Side-chain swaps in an antibody Fv against a Gp84-like domain-containing protein

Target, a Gp84-like domain-containing protein from Caudoviricetes: MFTMTVTQIGTGKTGVVSASARQVVLDHLEASTKRNGFEVTWREPGVEGDVLRDGQIVATWEVTLS

Starting Fv: VH: QVQLVQSGAEVKKPGSSVKVSCKASGGSLSYSAISWVRQAPGQGLEWMGWIIIVYGTTNYAQKFQGRVIITADESSNTAYMELNSLKSEDTAVYYCAKLDGDDEEDPLADFYYYLDIWGQGTMVTVSS VL: DIVLTQTPLSLPVSLGDQASISCRSSQSIDKNKGYNSLHWYLQKPGQSPKLLIYKISDRASGVPDRFSGSGSGTDFTLKISRVEAEDLGVYFCSQNHEGFYTTFGAGTKLELK

In silico complex, binder last:
């Protein structure tokens, strides 16, 4: 089970989704960010990175396997 | 404003399949998730799965895994739900609904998964 | 699966009454630092469900301020301060705490005495 965790900067609030395939949670992140005007970057492709608004990091994301 | 229009009522025999369509007008569904929810007569709501239209990415409720196939045609702005091996307990109204989490200030908006816009429903009757 | 238990299943009222509907989850649904993944829908006779309250307490567009939602942890409440005829129907709570997977309560029918 692959779990996407998005952690908001400053508040520490998290969003969590899980699926049997890594691409499902990655597609969700990309669709969500494009709909809401955020940008996604990665420090490691498919594993972790940042969510940006206007060039500023507003959240981090990571995918873990359980 | 997006509106979801579903295909008409169907009567099916046990063992057959049904495919219900859900067409959007008034906006693109490309990056939206479309959920399918059913309601047996006099019963509550049951989530079946969803699709991200642009990617074709699906996620199914475990109860329906192996029997449901959710697809989309981005060019026609239409999602489809096919349920196989129908049984009498599959008699229900089938709804499509748009997942909404549209908040520019909240990077977690789509993690709440509330269903804002619903189709009119499609009655599927399974009888021998 | 997270089970949502609604009480009561039937709520007879007179117009003008205050109404209160409970939704209780089998697990805490705000454990991840204030997730508000509990929502309420109203289904009027012969109609599709409509979003009423999202994120525990936020009213959907066009929903009058006589509707309010509250709660945390496992216990959530929808209140109607003064019931009107257009409020009659079945109320469902829903949750998606574990992400994509959504579950619904069994519904509470708000009906005239």
């Amino acid at each position: 089970m692959f779990t996407m965790t998005v952690t908001q900067i400053g508040t520490g609030k998290t969003g969590v989704v899980s699926a049997s395939a890594r691409q499902v949670v990655l597609d969700h992140l990309e669709a969500s960010t494009k709909r809401n005007g955020f940008e996604v970057t990665w420090r490691e492709p498919g594993v972790e990175g940042d969510v940006l608004r206007d060039g500023q990091i507003v959240a981090t994301w990571e995918v873990t396997l359980s | 404003q997006v509106q979801l229009v579903q295909s008409g009522a169907e009567v099916k025999k046990p063992g057959s399949s049904v495919k219900v369509s859900c067409k959007a007008s008034g906006g693109s569904l490309s990056y939206s998730a479309i959920s399918w929810v059913r309601q047996a007569p006099g019963q509550g709501l049951e989530w079946m799965g969803w699709i991200i239209i642009v990617y074709g990415t699906t996620n199914y409720a475990q109860k329906f895994q192996g029997r449901v196939i959710i697809t989309a045609d981005e060019s026609s702005n239409t999602a489809y739900m096919e349920l196989n091996s129908l049984k009498s307990e599959d008699t229900a109204v089938y709804y499509c609904a748009k997942l909404d989490g549209d908040d520019e200030e909240d990077p977690l908006a789509d993690f709440y998964y509330y269903l804002d816009i619903w189709g009119q429903g499609t009655m599927v009757t399974v009888s021998s | 699966d997270i089970v949502l238990t609604q009480t009561p299943l039937s709520l007879p009222v007179s117009l003008g009454d205050q109404a209160s509907i409970s939704c209780r989850s089998s697990q805490s649904i705000d454990k991840n630092k204030g997730y508000n993944s509990l929502h309420w829908y109203l289904q009027k006779p012969g109609q599709s469900p409509k979003l009423l309250i999202y994120k525990i307490s936020d009213r959907a567009s066009g929903v009058p301020d006589r509707f309010s939602g509250s709660g945390s942890g496992t216990d959530f409440t929808l209140k109607i301060s003064r019931v009107e005829a257009e409020d009659l129907g079945v109320y469902f709570c829903s949750q998606n705490h574990e992400g994509f997977y959504t579950t619904f309560g069994a519904g509470t029918k708000l009906e005239l005495k």

The site spans a target helix carrying D27, H28, E30, A31, R35 and N36, and neighboring strands that present V6, K13 to S18, and R53. The Fv covers it mainly with its heavy-chain loops. Binder residues are marked HC (heavy chain) or LC (light chain), unmarked residues belong to the target, and numbering is sequential along each chain. All structures and outcomes here are predicted, and none rests on a binding measurement. Each mutant is made from, and compared with, the best design so far, called the reference.

The first mutant carries HC Y55F in CDR-H2, where the tyrosine lies against D27, E30 and A31 and hydrogen-bonds to E30. The swap is favored by the calculation and enters the reference. Phenylalanine keeps the same packing without the hydrogen bond, suggesting that the ring is what suits this stretch of helix.

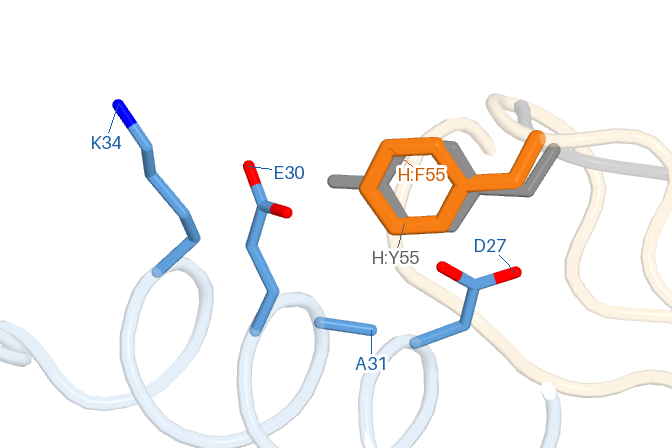
HC Y55F beside D27, E30, A31 and K34, with the old side chain gray, the new one orange and the target residues blue. The close-ups each come from a single predicted structure, whose polar contacts are dashed; a bond that most other predictions lack is treated as absent in the text.

LC Y35W enlarges a CDR-L1 tyrosine that only grazes T14. Predicted binding is about the same, and the reference stands. Tryptophan merely brushes T14 and V16, so its extra surface apparently goes unused.

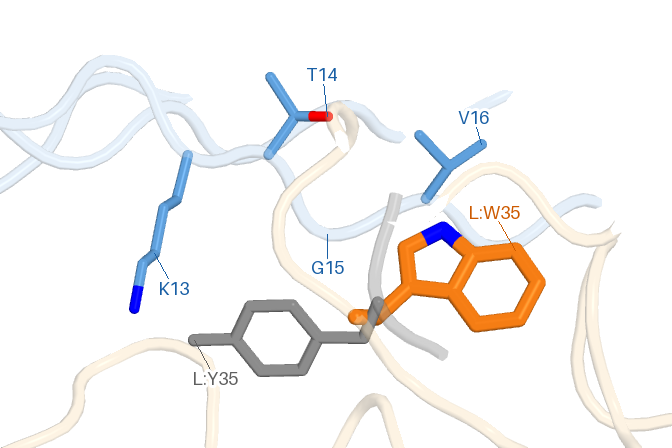
LC Y35W with target K13, T14, G15 and V16.

HC D102Q replaces a CDR-H3 aspartate in faint contact with R35 and N36. This mutant is expected to be a much stronger binder and becomes the reference. The glutamine hydrogen-bonds to the R35 backbone, and HC D100 gains a backbone hydrogen bond to R35, although HC D110 loses its bond to S32. A better seating of the loop around R35 may account for the gain.

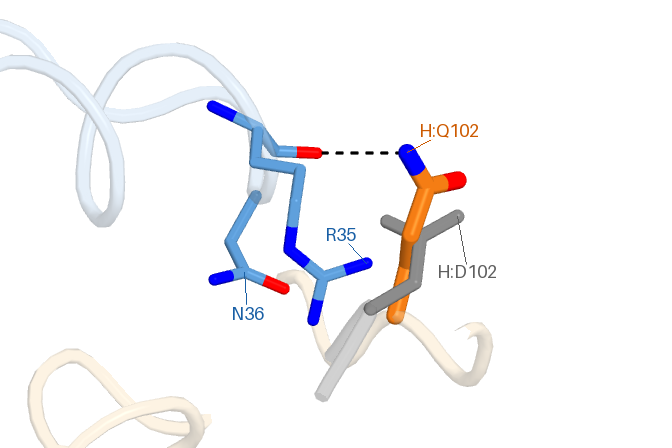
HC D102Q with target R35 and N36.

HC E104D shortens a CDR-H3 glutamate whose backbone hydrogen-bonds to R53. The calculation has no clear preference, so the glutamate stays. Aspartate forms a salt bridge with R53 instead, plausibly an even trade.

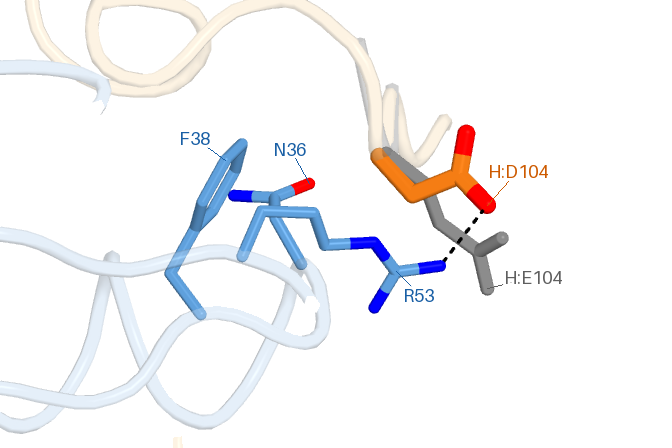
HC E104D near target N36, F38 and R53.

In CDR-H1, HC S32E replaces a serine that scarcely reaches R35. The swap is strongly disfavored by the calculation and is dropped. Glutamate rests against R35 without forming a salt bridge, while HC Y31 loses its packing against R35 and HC I52 its packing against H28. The longer side chain probably disturbs its neighbors without a compensating charge pair.

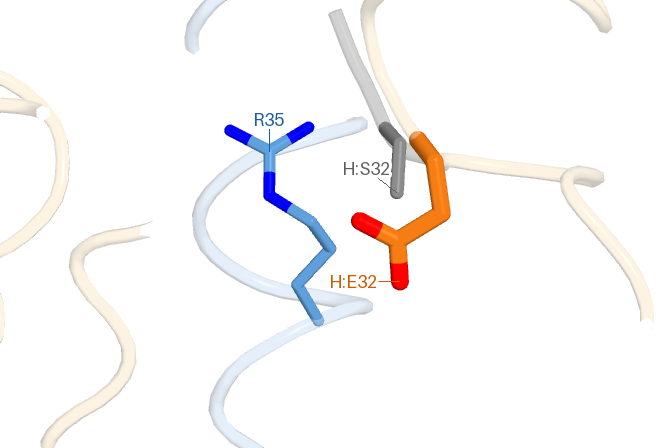
HC S32E beside target R35.

LC Y35N puts a small amide in place of the tyrosine, which now rests against T14. Expected binding is essentially unchanged, and the swap is not kept. Asparagine contacts V16 and bonds to its backbone, and LC N32 and LC G34 pair with the T14 backbone, but HC F111 loses contact with V16. The new hydrogen bonds may only offset the lost packing.

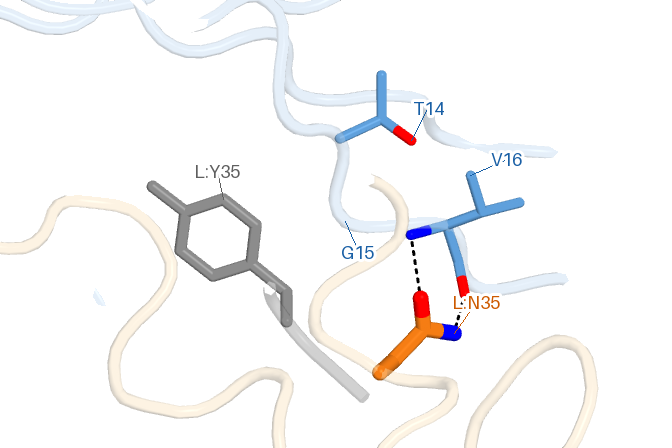
LC Y35N with target T14, G15 and V16, the old binder laid onto the new pose.

The next mutant combines HC F55K, HC D110Y and LC F100Y. HC F55 covers D27, E30 and A31. In CDR-H3, HC D110 touches S32, forms a salt bridge with R35, and hydrogen-bonds to N36 and, through its backbone, H28. In CDR-L3, LC F100 contacts V17, S18, V24, V25 and H28. The mutant is expected to be a much weaker binder and is set aside. The lysine pairs with E30 but leaves A31, HC Y110 lies against V6, L29, S32 and T33, and LC Y100 touches only S18 and A19. Losing the aspartate's polar links is a plausible cause, though the swaps are not separated here.

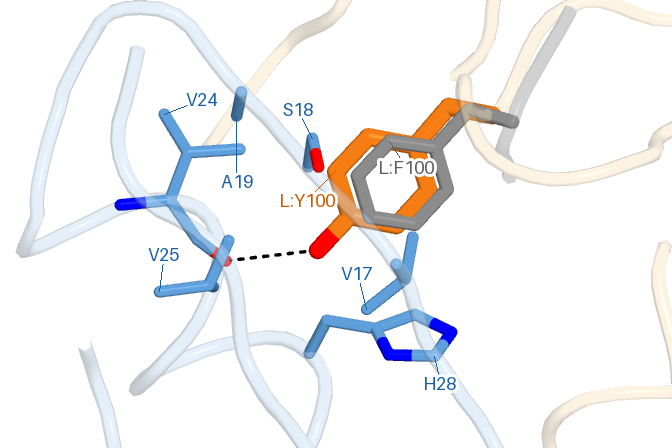
LC F100Y with target V17, S18, A19, V24, V25 and H28.

HC Y31F, HC F55E and HC D103S come together. HC Y31 in CDR-H1 lies along A31, K34 and R35, HC F55 covers D27, E30 and A31, and the HC D103 backbone bonds to N36. The calculation strongly disfavors the combination, and the reference holds. HC F31 and HC S103 preserve the earlier contacts, whereas HC E55 brings a negative charge close to D27 and E30 and packs less extensively. Repulsion there is the likeliest explanation, although it is not tested alone.

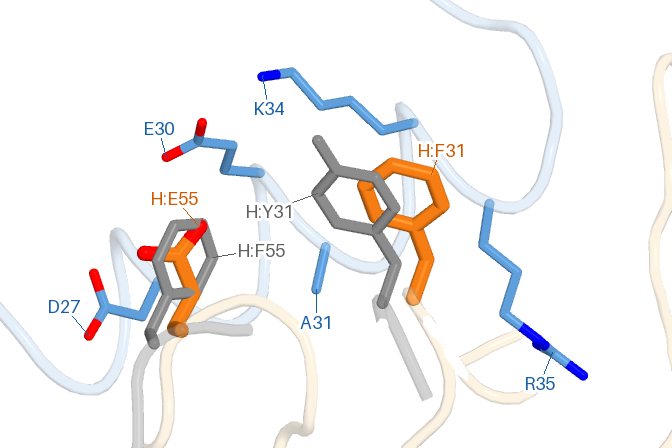
HC Y31F and HC F55E with target D27, E30, A31, K34 and R35.

HC D110L alone replaces the aspartate that engages H28, S32, R35 and N36. A much weaker binder is expected, and the aspartate stays. Leucine keeps the backbone bond to H28 and packs against V6, S32 and T33, but the links to R35 and N36 disappear. As the tyrosine at this position suggests too, added packing seems a poor substitute for the carboxylate.

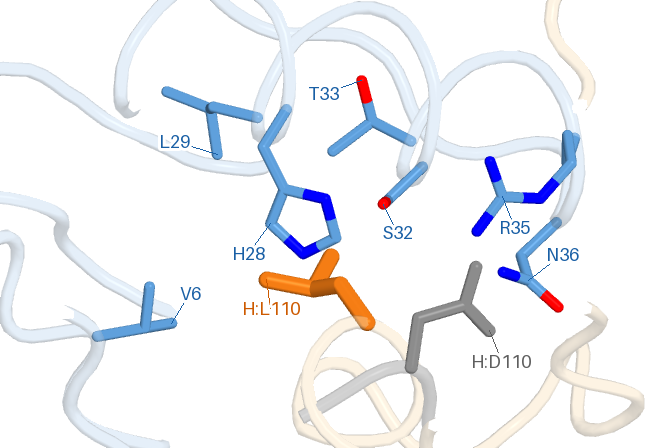
HC D110L among target V6, H28, S32, T33, R35 and N36.

HC L108I alters a CDR-H3 leucine nestled against V6, K13 and T14. The swap is disfavored by the calculation and is not adopted. Isoleucine touches V6 and G15 instead, and although HC D106 gains bonds to Q8 and K13, contacts around R35 rearrange. Branching nearer the backbone may fit these strands less well and shift the loop.

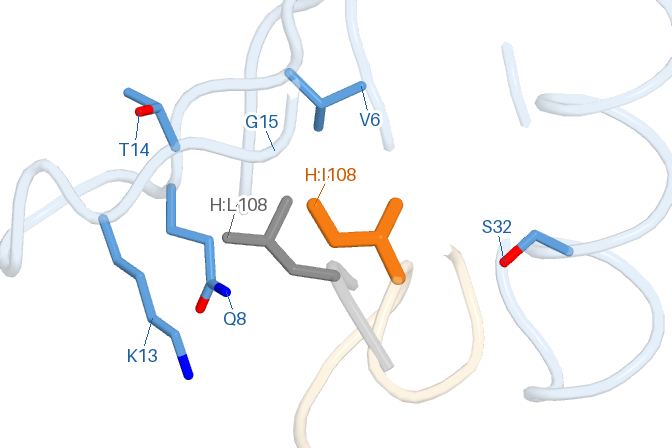
HC L108I with target V6, Q8, K13, T14 and G15.

Another mutant joins the reversion HC Q102D with HC Y113H and LC F100L. HC Q102 bonds to the R35 backbone, HC Y113 in CDR-H3 touches and hydrogen-bonds to H28, and LC F100 spans V17, S18, V24, V25 and H28. This mutant is expected to be a stronger binder, and all three swaps pass into the reference. The restored aspartate now forms a salt bridge with R35, the histidine keeps the bond to H28, and the leucine lies against M1 and S18. HC W50 also meets H28, while HC N59 and LC E98 gain hydrogen bonds to S18. The smaller side chains may let the Fv settle differently, which could explain why aspartate now finds a partner, but no single swap can be credited.

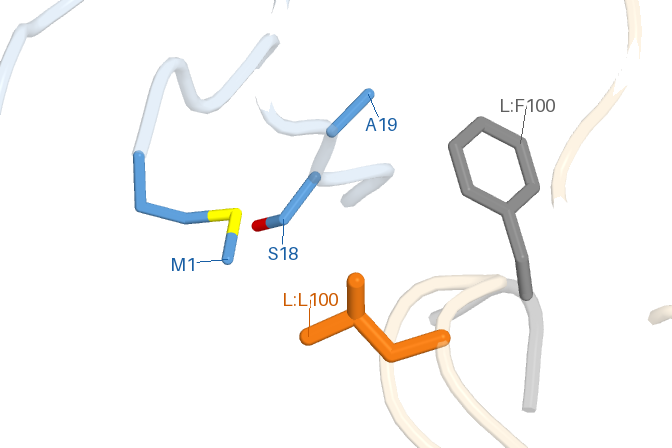
LC F100L with target M1, S18 and A19, the old binder laid onto the new pose.

HC W50Q, HC I52H and LC L100A replace, respectively, a CDR-H2 tryptophan on H28, a nearby isoleucine on D27 and H28, and the leucine on M1 and S18. The set is strongly disfavored by the calculation and is discarded. The pose shifts, the glutamine finds no lasting contact, and the histidine and alanine only skim the target. HC T57 also loses its bond to D27. Together, the original nonpolar side chains probably hold the Fv in position.

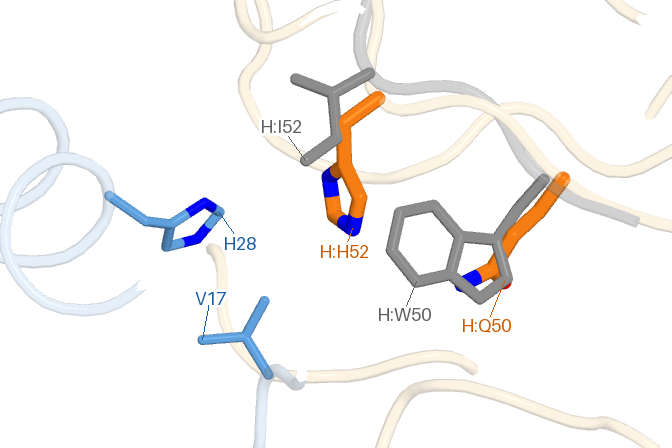
HC I52H and HC W50Q with target V17 and H28, the old binder laid onto the new pose.

LC L100I changes only the branching of the residue touching M1 and S18. The mutant is expected to be a weaker binder, so leucine remains. Isoleucine retains S18 but loses M1, suggesting that shape matters here as well as hydrophobicity.

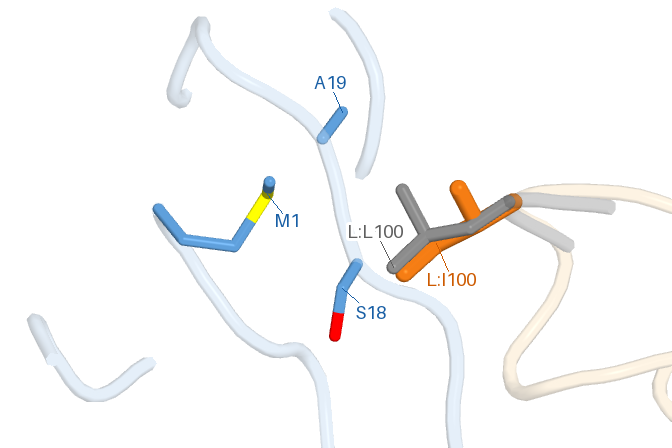
LC L100I beside target M1, S18 and A19.

HC T57W, HC D102Y and HC E104Q are made together. The CDR-H2 threonine contacts V24 and hydrogen-bonds to D27, while the two acids pair with R35 and R53, respectively. The calculation strongly disfavors this mutant, and it is not kept. Its placement on the target is too uncertain for contacts to explain the result. Crowding by tryptophan and the loss of charge pairs are only possibilities.

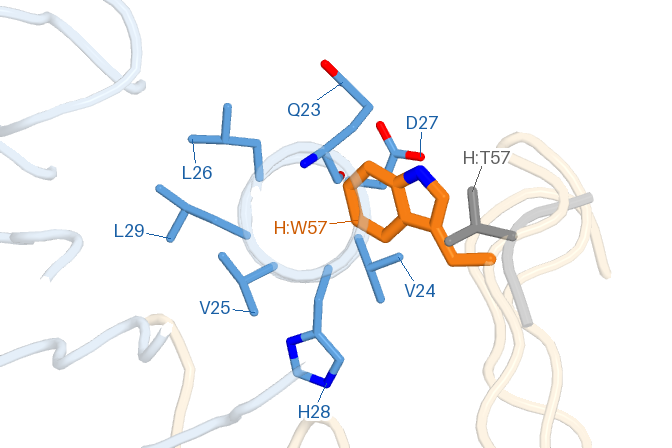
HC T57W near target V24, D27 and H28, the mutant laid onto the reference pose.

HC F55Y, HC E104D and HC F111S alter the ring on D27 and E30, the acid paired with R53, and a CDR-H3 phenylalanine lying among V6, G15, V16, V17 and H28. Much weaker binding is expected, and the reference is unchanged. The tyrosine still covers the helix, but the aspartate has no stable partner and the serine hardly reaches V17 and H28. Removing a ring that bridges strands and helix is probably costly, though the other swaps may contribute.

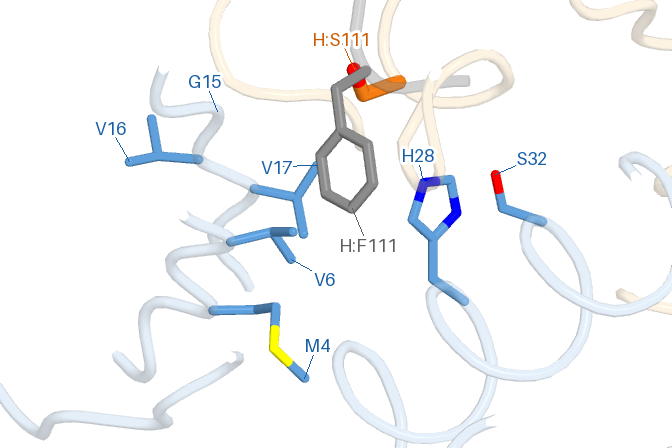
HC F111S among target V6, G15, V16, V17 and H28.

Within CDR-H3, HC D102K, HC D103V and HC E105D change residues that, in turn, pair with R35, bond through the backbone to N36, and graze F38. The mutant is disfavored by the calculation and is left behind. Lysine and valine make only glancing contacts, and HC D105 takes over the R53 salt bridge from HC E104. The links lost at R35 and N36 thus appear to go uncompensated.

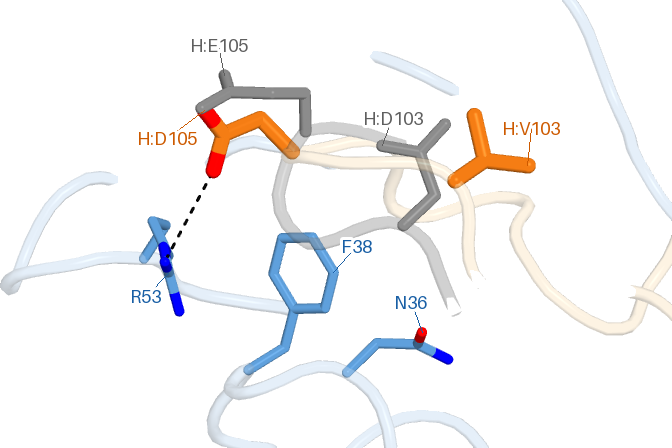
HC D103V and HC E105D with target N36, F38 and R53.

HC Y31A removes the ring lying along A31, K34 and R35. The mutant is expected to be a much weaker binder, and tyrosine is retained. Alanine reaches only R35, and the contacts of HC W50 with H28 and HC N59 with S18 also vanish. The ring likely both covers the helix and steadies the wider interface.

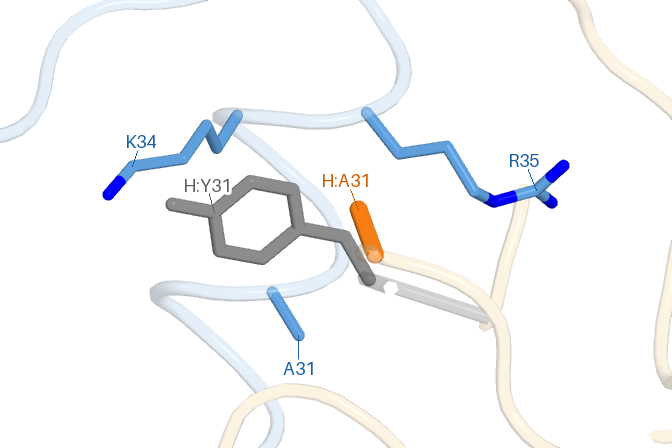
HC Y31A with target A31, K34 and R35.

LC N32S shortens a CDR-L1 asparagine in slight contact with K13. Predicted binding is about level, and the reference stands. Serine only brushes G12, K13 and T14, consistent with a peripheral position.

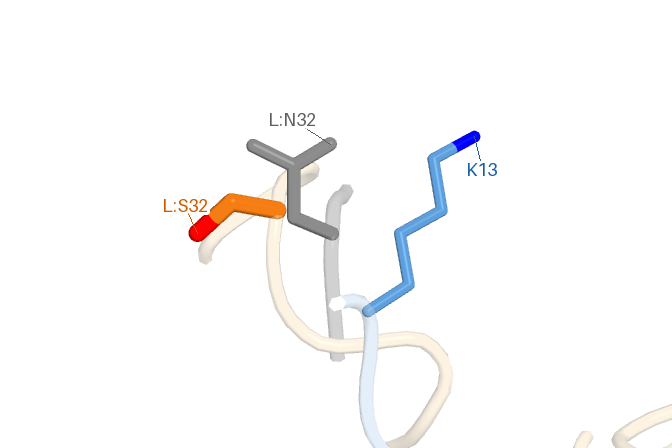
LC N32S beside target K13.

The best design overall carries HC Y55F, HC Y113H and LC F100L, with HC position 102 back at its starting aspartate. It is expected to be a much stronger binder than the starting Fv, and its interface is predicted with confidence.

Final Fv: VH: QVQLVQSGAEVKKPGSSVKVSCKASGGSLSYSAISWVRQAPGQGLEWMGWIIIVFGTTNYAQKFQGRVIITADESSNTAYMELNSLKSEDTAVYYCAKLDGDDEEDPLADFYHYLDIWGQGTMVTVSS VL: DIVLTQTPLSLPVSLGDQASISCRSSQSIDKNKGYNSLHWYLQKPGQSPKLLIYKISDRASGVPDRFSGSGSGTDFTLKISRVEAEDLGVYFCSQNHEGLYTTFGAGTKLELK

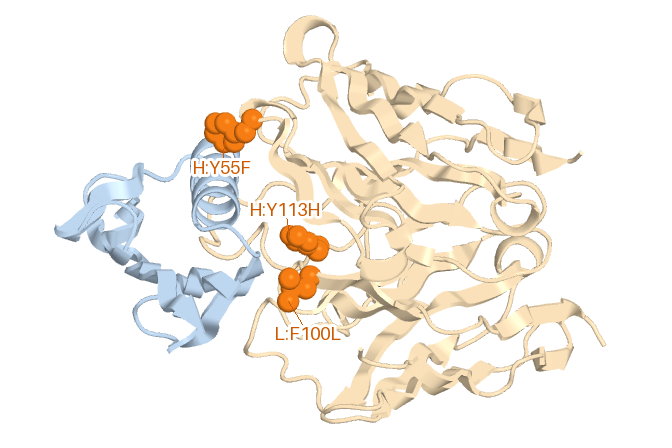
The whole final complex, with the target pale blue, the binder pale orange and the side chains that differ from the start as orange spheres.

Against this target, the predictions favor aromatic cover of the helix, with a ring at HC 31 along A31, K34 and R35, and phenylalanine at HC 55 over D27 and E30. They favor nonpolar packing by HC W50 and HC I52 at H28 and by HC F111 between helix and strands, although that evidence comes from combined swaps. Leucine is preferred to isoleucine at both HC 108 and LC 100, and HC H113, favored as part of a combination, preserves a hydrogen bond to H28. Around R35 and N36 the preference is polar: aspartate at HC 110, and at HC 102 a residue that engages R35, either glutamine or aspartate depending on the surrounding design.

The predictions argue against trimming the anchoring rings, putting leucine or tyrosine at HC 110, placing glutamate at HC 32 and, probably, setting an acid beside D27 and E30. The swaps tried at LC 32 and LC 35 make little computed difference, even when they add hydrogen bonds.